# Side chains at the interface of a minibinder and an ATPase

The surface covered by this binder was a mostly helical patch on an ATPase with chaperone activity, shown here as what may be a single domain. Leucines and a methionine gave the patch a nonpolar core, bordered by aspartates, threonines and glutamines.

Target sequence: MYEENQSEIPESFMKLYVKPHQHKPSLPRAELTRRYELCEDLANMLVDTVSTQQFQLGITEDDALEKCWRGLQTQPDLVNGAESFWVVCRLAELLGWPLPESTWA

The binder, 85 residues long, met this patch mainly through its first and fourth helices.

Starting binder sequence: MKEALYELLRSLLAKFGRIIAGSPPERRPALQAIYDVLEGKVEKREDPQEIFKEGARRLKEFIDATEKPSFKIRMLAFAFQLRAN

Computed backbone of the complex, before any changes:
């Protein structure tokens, strides 16, 4: 039986909810899974929009990702700040683009 | 090229169709009406930028009028809004 990614949350996402002095996430596993799946779905919803925007506006890949990141800041009920940066990094991975500078977040 | 924008709109509309099918039956008529307007504009090859703006506006109106709208609809609305800007 193949179980779709729900039991395999990426370390990069888990670390969003691990405090500096702790080794385990601050959220229950079920909630962590729900947040991860939401953020992954969001990245997949946005991938074509971001790539098309980058090409049509003639802006850099970093600019397109930053534009998306700024848009996500207006949606606090959808994703929080740490999640929004993760989503943009995930978009970069999906697009084969360089990861954005960590100094954004 | 405008052809890439129509392809994006068709991709978003395909996602919209799947979201409608998964929505509570009482929400489907309003969502279908939005879908039909946008699909019609794409078929008539209206200005894609105006289609993105219209989609963002209508989806926001639906969200504002809906108690606890799904995350999928909010994600779709954000995708339209991002390109409408």
């Amino acid at each position: 039986m193949y179980e779709e990614n729900q039991s395999e949350i990426p370390e990069s996402f888990m670390k969003l909810y691990v405090k500096p002095h702790q080794h385990k996430p601050s959220l229950p596993r079920a909630e962590l899974t729900r947040r991860y799946e939401l953020c992954e779905d969001l990245a997949n919803m946005l991938v074509d929009t971001v790539s098309t925007q980058q090409f049509q506006l003639g802006i850099t890949e970093d600019d397109a990702l930053e534009k998306c990141w700024r848009g996500l800041q207006t949606q606090p009920d959808l994703v929080n700040g740490a999640e929004s940066f993760w989503v943009v990094c995930r978009l970069a991975e999906l697009l084969g683009w360089p990861l954005p500078e960590s100094t954004w977040a | 090229m405008k052809e890439a924008l129509y392809e994006l709109l068709r991709s978003l509309l395909a996602k919209f169709g799947r979201i409608i099918a998964g929505s509570p039956p009482e929400r489907r008529p309003a969502l279908q009406a939005i879908y039909d307007v946008l699909e019609g504009k794409v078929e008539k090859r209206e200005d894609p930028q105006e289609i993105f703006k219209e989609g963002a506006r209508r989806l926001k109106e639906f969200i504002d009028a809906t108690e606890k709208p799904s995350f999928k609809i909010r994600m779709l609305a954000f995708a339209f809004q991002l390109r409408a800007n």

All structures and effects on binding described here were computed rather than measured. Each design added one mutation to the current lead, the best binder up to that point, and was compared with it.

## 1. Leu8 to Asn

The mutation evaluated was Leu8 to Asn, and the resulting binder was predicted to be about as tight as the starting one. In helix 1, leucine had rested against the target's Asp48, Thr49 and Thr52. Asparagine kept both threonines and hydrogen-bonded to Thr49, while binder Ser11 bonded to Asp48. Polar contacts may have compensated for lost packing. The starting binder remained the current lead.

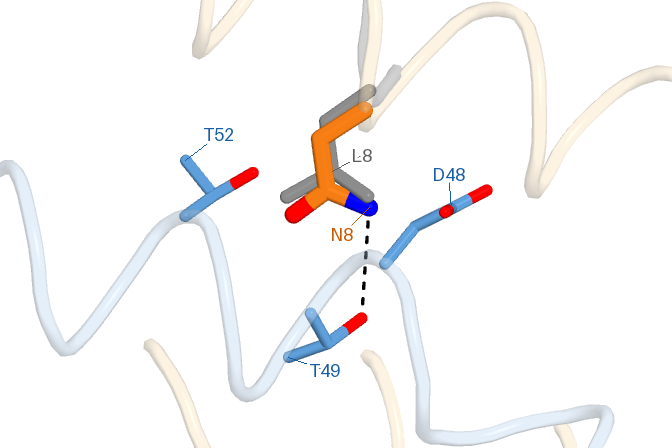
Leu8 to Asn, with the old side chain in gray, the new one in orange, and target residues Asp48, Thr49 and Thr52 in blue. Each close-up shows one of several predicted models, with close polar atoms joined by dashes; the text follows the consensus of the predictions, so the two can differ.

## 2. Met1 to Ser

Met1 to Ser appeared to improve predicted binding. Both versions of this N-terminal loop residue made a backbone hydrogen bond to the target's Gln56, so the contacts did not explain the gain. The design with Ser1 became the current lead.

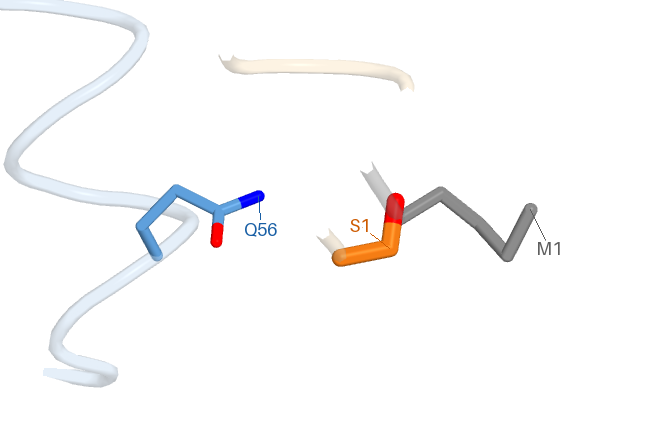
Met1 to Ser beside the target's Gln56.

## 3. Leu12 to Pro

With Leu12 to Pro, computed binding suffered severely. Leucine had only grazed the target's Thr49, and proline made no lasting contact. Binder Ser1 lost its bond to target Gln56, and binder Leu8 lost Asp48 and Thr49, although binder Arg83 reached Thr49. Proline lacks the amide hydrogen a helix relies on, so it probably distorted helix 1. Leu12 was retained.

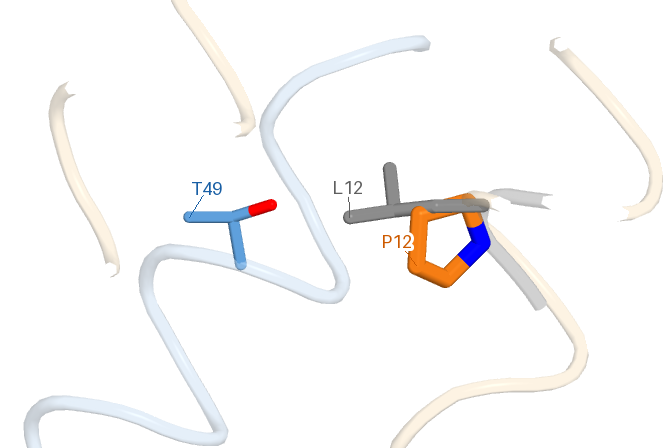
Leu12 to Pro near the target's Thr49.

## 4. Ala4 to Leu

Predicted binding after Ala4 to Leu remained comparable to that of the current lead. In helix 1, alanine had scarcely reached the target's Thr52 and Gln56, whereas leucine lay against Thr52 and Phe55. The extra nonpolar contact brought no evident benefit, and Ala4 stayed.

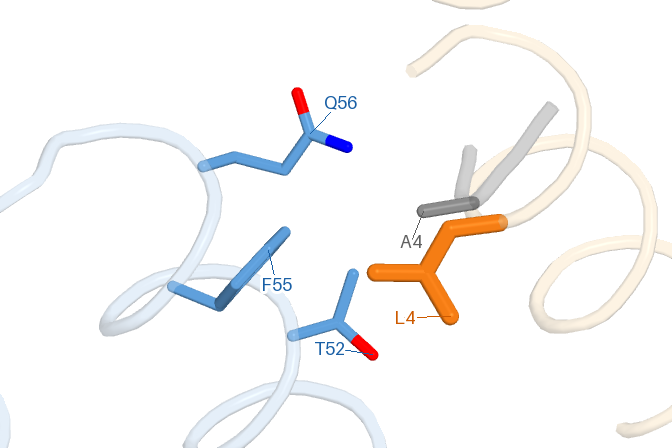
Ala4 to Leu with the target's Thr52, Phe55 and Gln56.

## 5. Phe78 to Met

Phe78 to Met gave a binder modelled to be about as tight as the current lead. From helix 4, phenylalanine had nestled among the target's Leu46, Gly71, Leu72, Gln75 and Leu78. Methionine kept all but Leu78, which binder Arg74 picked up amid other shifts. A flexible hydrophobic chain could apparently stand in for the ring, but Phe78 was kept.

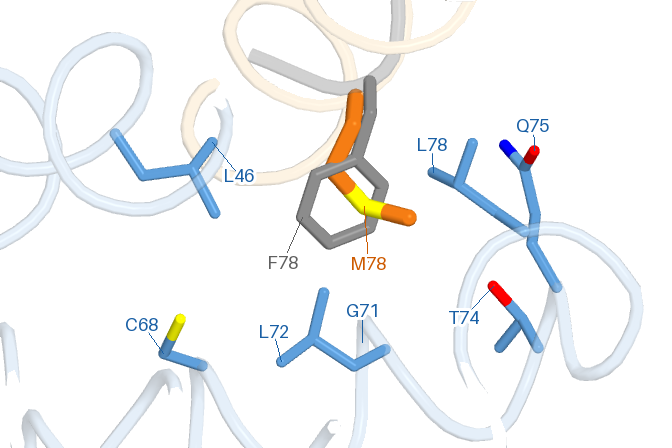
Phe78 to Met among target residues including Leu46, Gly71, Leu72, Gln75 and Leu78.

## 6. Phe71 to Ser

Phe71 to Ser appeared to strengthen modelled binding. This helix 4 phenylalanine had touched the target's Leu38 and Leu78, while serine touched only Leu38. Target Leu78 also exchanged its contact with binder Phe78 for one with binder Met75. Removing the ring may have let the helix settle differently. Ser71 joined Ser1 in the current lead.

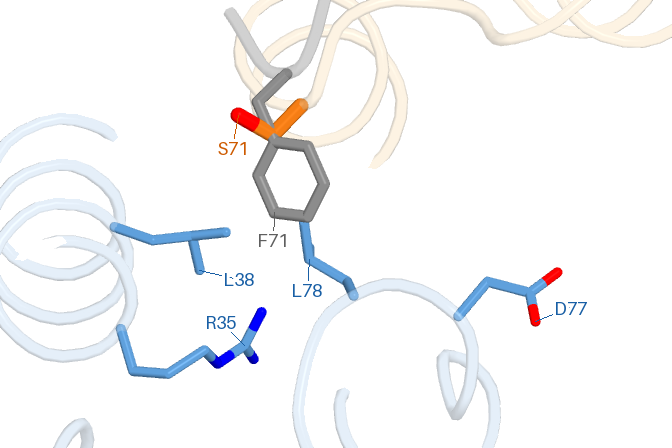
Phe71 to Ser with the target's Arg35, Leu38, Asp77 and Leu78.

## 7. Ala4 to Ser

As for Ala4 to Ser, predicted binding was essentially unaffected. Serine turned a glancing contact with the target's Gln56 into a hydrogen bond. Such a bond competes with water, which may explain the lack of gain. Since neither leucine nor serine had helped, Ala4 remained.

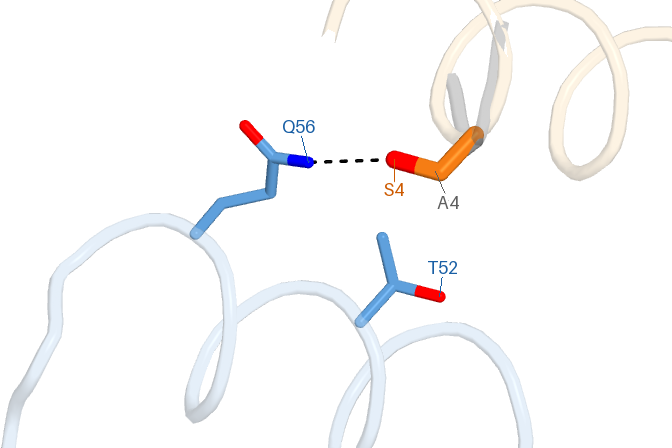
Ala4 to Ser beside the target's Thr52 and Gln56.

## 8. Leu82 to His

Computed binding after Leu82 to His stayed at much the same level. In helix 4, leucine had leaned on the target's Thr49 and Cys68 and made a backbone hydrogen bond to Gln53. Histidine also bonded to Gln53 and lay against Lys67 and Cys68. Binder Arg83 took up Thr49, while binder Leu76 left target Met45. The exchange seemed even, and Leu82 was kept.

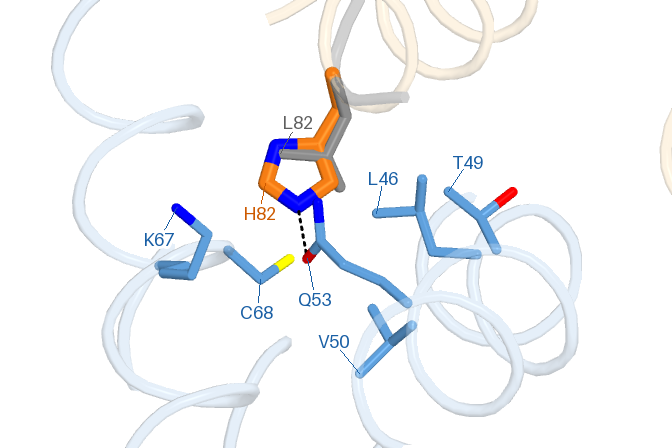
Leu82 to His among target residues including Thr49, Gln53, Lys67 and Cys68.

## 9. Met75 to Trp

Met75 to Trp produced a binder predicted to be far looser than the current lead. Methionine had reached from helix 4 to the target's Leu38, Asp41, Leu42, Met45 and Leu78. With tryptophan, the binder could not be placed reliably, leaving no new contacts to interpret. The rigid indole was probably too bulky for this largely hydrophobic site, and the mutation was dropped.

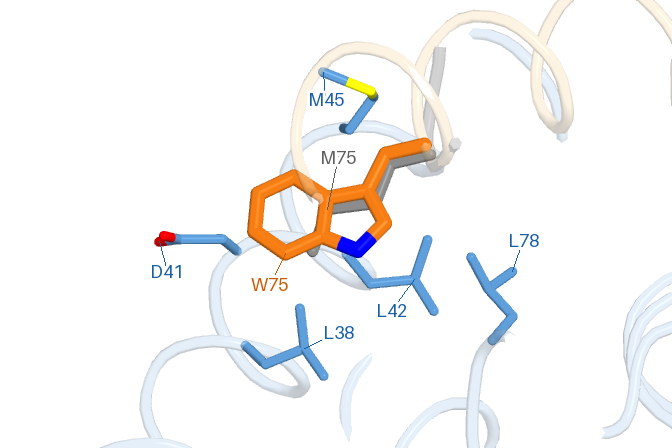
Met75 to Trp with the target's Leu38, Asp41, Leu42, Met45 and Leu78.

## 10. Leu5 to Phe

Leu5 to Phe appeared to have no real effect on predicted binding. The ring kept this helix 1 position against the target's Gln56 and added Thr52, while binder Arg83 lost touch with target Gln53. These polar neighbours may have offered little reward for a larger hydrophobic group. Leu5 stayed.

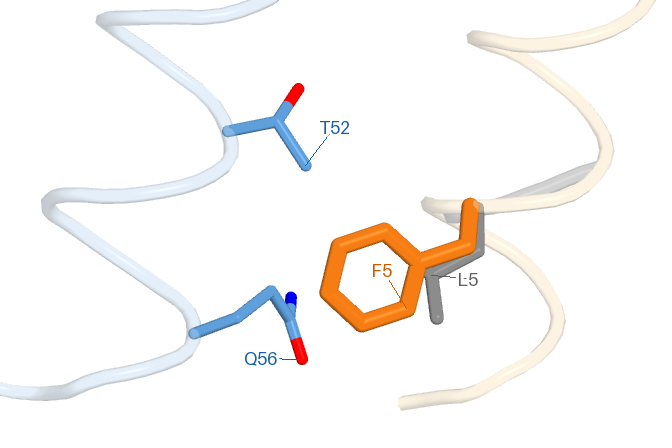
Leu5 to Phe beside the target's Thr52 and Gln56.

## 11. Leu82 to Tyr

With Leu82 to Tyr, modelled binding suffered greatly. Tyrosine retained leucine's target partners Thr49, Gln53 and Cys68, added Val50 and Lys67, and hydrogen-bonded to the backbone of Ala64. The backbone bond to Gln53 disappeared. Binder Leu76 left target Met45 and binder Arg83 gained Thr49, but both shifts had been tolerated with histidine. The contacts gave no clear reason for so large a fall, and the current lead stood.

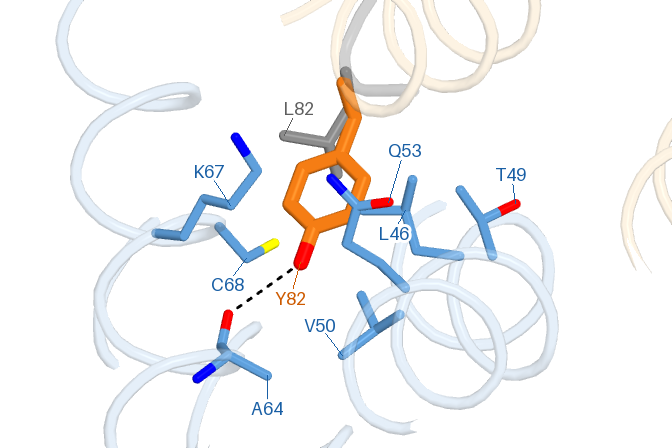
Leu82 to Tyr among target residues including Thr49, Val50, Gln53, Ala64, Lys67 and Cys68.

## 12. Lys15 to Phe

Binding after Lys15 to Phe was predicted to remain comparable. Either side chain reached from helix 1 to the target's Met45, suggesting that this contact did not need a charge. Elsewhere, gains such as a bond from binder Gln81 to target Gln75 came with losses such as binder Met75 leaving target Leu38. Lys15 was retained.

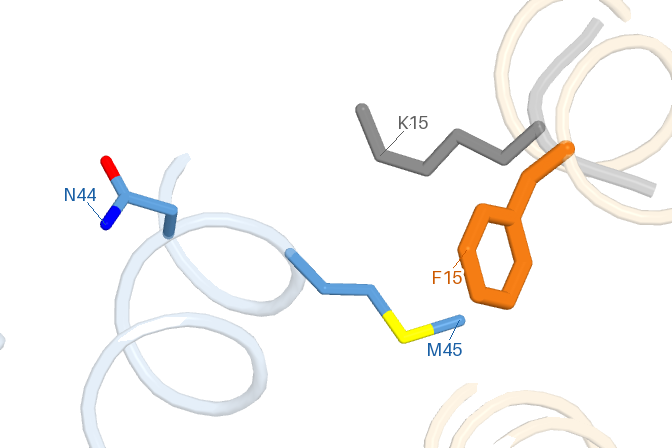
Lys15 to Phe near the target's Asn44 and Met45.

## 13. Arg83 to Met

Arg83 to Met yielded a binder computed to be tighter than the current lead. Near the end of helix 4, arginine had rested on the target's Gln53. Methionine covered both Gln53 and Thr49, and binder Gln81 gained a hydrogen bond to target Gln75. An uncharged chain plausibly suited a spot where arginine had formed no salt bridge. Met83 was carried forward with Ser1 and Ser71.

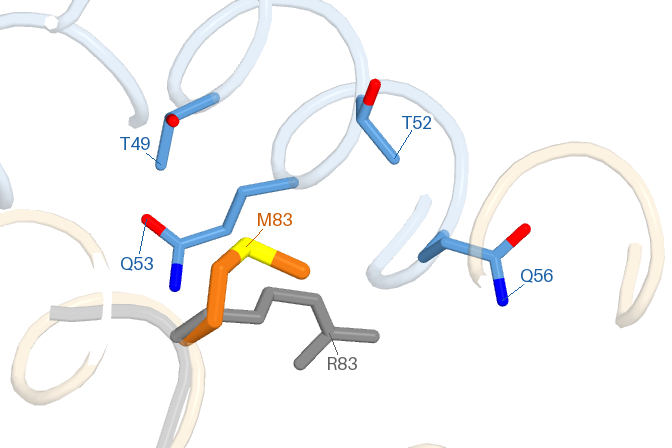
Arg83 to Met with the target's Thr49, Thr52, Gln53 and Gln56.

## 14. Ser11 to Ile

Ser11 to Ile seemed to make little difference to modelled binding. Serine in helix 1 had brushed the target's Asp48, and isoleucine made fuller contact. A hydrocarbon presumably gained little beside a carboxylate, and Ser11 stayed.

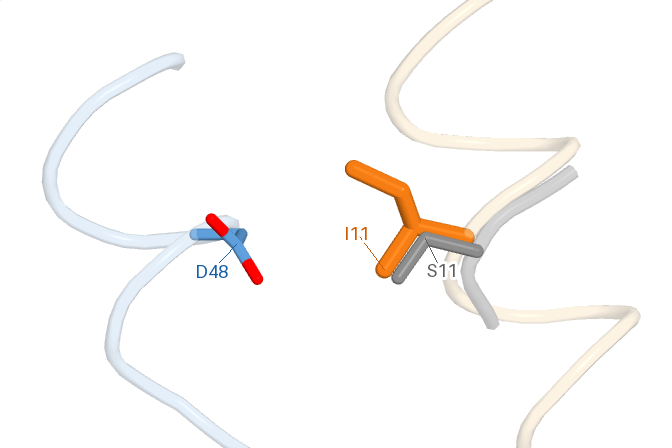
Ser11 to Ile beside the target's Asp48.

## 15. Arg74 to Val

In the case of Arg74 to Val, predicted binding was largely unaffected. Arginine in helix 4 had formed a salt bridge with Asp77 in a target loop, whereas valine sat against neighbouring Leu78. Binder Ser71, Gln81 and Leu82 also shed contacts. Either the salt bridge contributed little or nonpolar packing made up for it. Arg74 was kept.

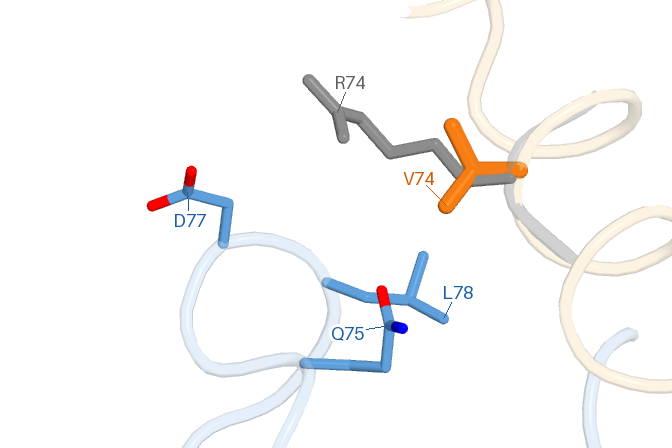
Arg74 to Val with the target's Gln75, Asp77 and Leu78.

## 16. Leu82 to Tyr

Computed binding after Leu82 to Tyr, now made alongside Met83, remained comparable to that of the current lead. Tyrosine kept leucine's contacts with the target's Lys67 and Cys68, added Thr49 and Val50, and again bonded to the Ala64 backbone. This time the backbone bond to Gln53 survived, another formed to Lys67, and binder Met83 made its own to Gln53.

Only position 83 distinguished this binder from design 11, so the cost of tyrosine depended on its neighbour, perhaps through those backbone bonds. With no gain, Leu82 remained.

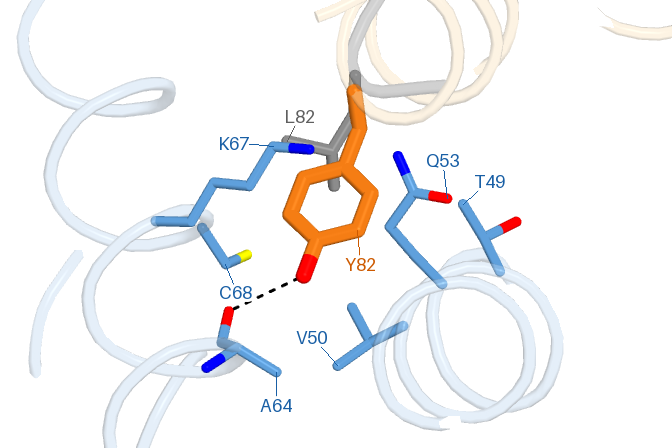
Leu82 to Tyr with the target's Thr49, Val50, Gln53, Ala64, Lys67 and Cys68.

## 17. Ser71 to Gln

Ser71 to Gln gave a binder expected to hold the target about as tightly as the current lead. Glutamine kept the contact with target Leu38 and bonded to the backbone of Asp77, while binder Leu76 lost target Met45. The position seemed to accept a short or a longer polar chain equally, and Ser71 stayed.

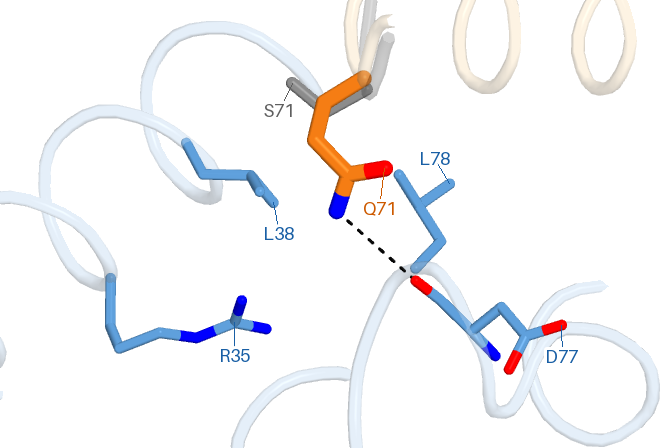
Ser71 to Gln with the target's Arg35, Leu38, Asp77 and Leu78.

## 18. Phe78 to Gly

Phe78 to Gly appeared to impair predicted binding. The ring had lain against the target's Leu46, Gly71, Leu72 and Gln75, but glycine only skimmed Leu46 and Gln75, and binder Gln81 lost its bond to Gln75. Because methionine had been tolerated, lost hydrophobic bulk was the likely cause, perhaps compounded by glycine's tendency to loosen helices. Phe78 was retained.

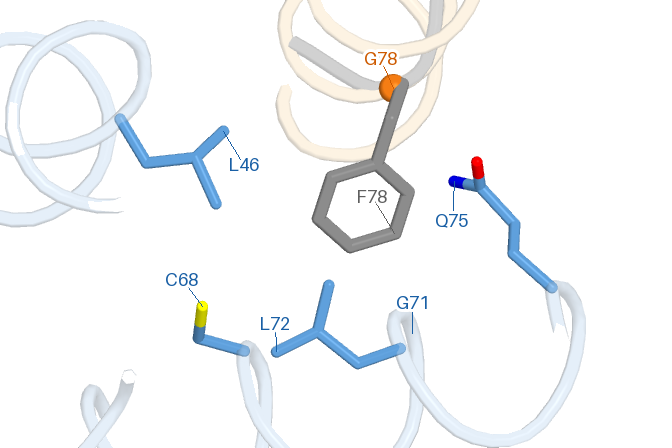
Phe78 to Gly among the target's Leu46, Cys68, Gly71, Leu72 and Gln75.

## What this target wanted from a binder

The best binder overall was design 13, which combined Met1 to Ser, Phe71 to Ser and Arg83 to Met. Its predicted binding was far better than that of the starting binder, and its interface was modelled with confidence.

Final binder sequence: SKEALYELLRSLLAKFGRIIAGSPPERRPALQAIYDVLEGKVEKREDPQEIFKEGARRLKEFIDATEKPSSKIRMLAFAFQLMAN

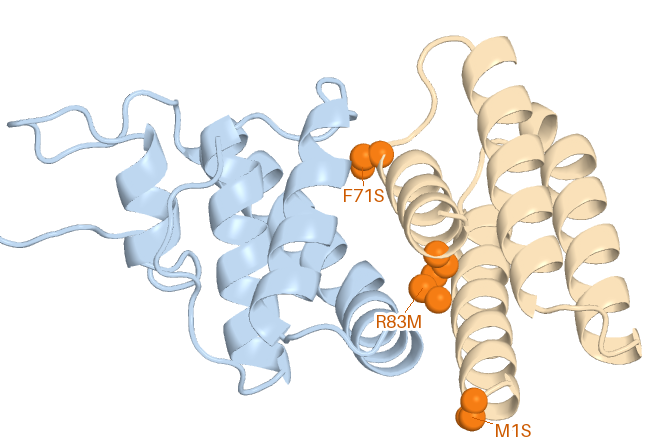
The final complex, with the target in pale blue, the binder in pale orange, and side chains that differ from the start as orange spheres.

The predictions favored hydrophobic side chains along binder helix 4: a flexible methionine at 75 against the target's Leu38, Leu42 and Met45, phenylalanine or methionine at 78 against its Leu46 and Leu72, and methionine over arginine at 83 against its Thr49 and Gln53. Leucine or histidine served at 82. Serine was preferred to methionine at 1, and a polar residue to phenylalanine at 71.

Binder Leu5, Leu8 and Lys15 supplied the contacts from helix 1, and binder Lys72 and Arg74 paired with the target's Asp41 and Asp77, although Arg74 was replaceable and Lys72 was never varied. Extra packing or hydrogen bonds from helix 1 brought no predicted gain. The predictions argued against proline at 12, tryptophan at 75, glycine at 78, and tyrosine at 82 when arginine occupied 83.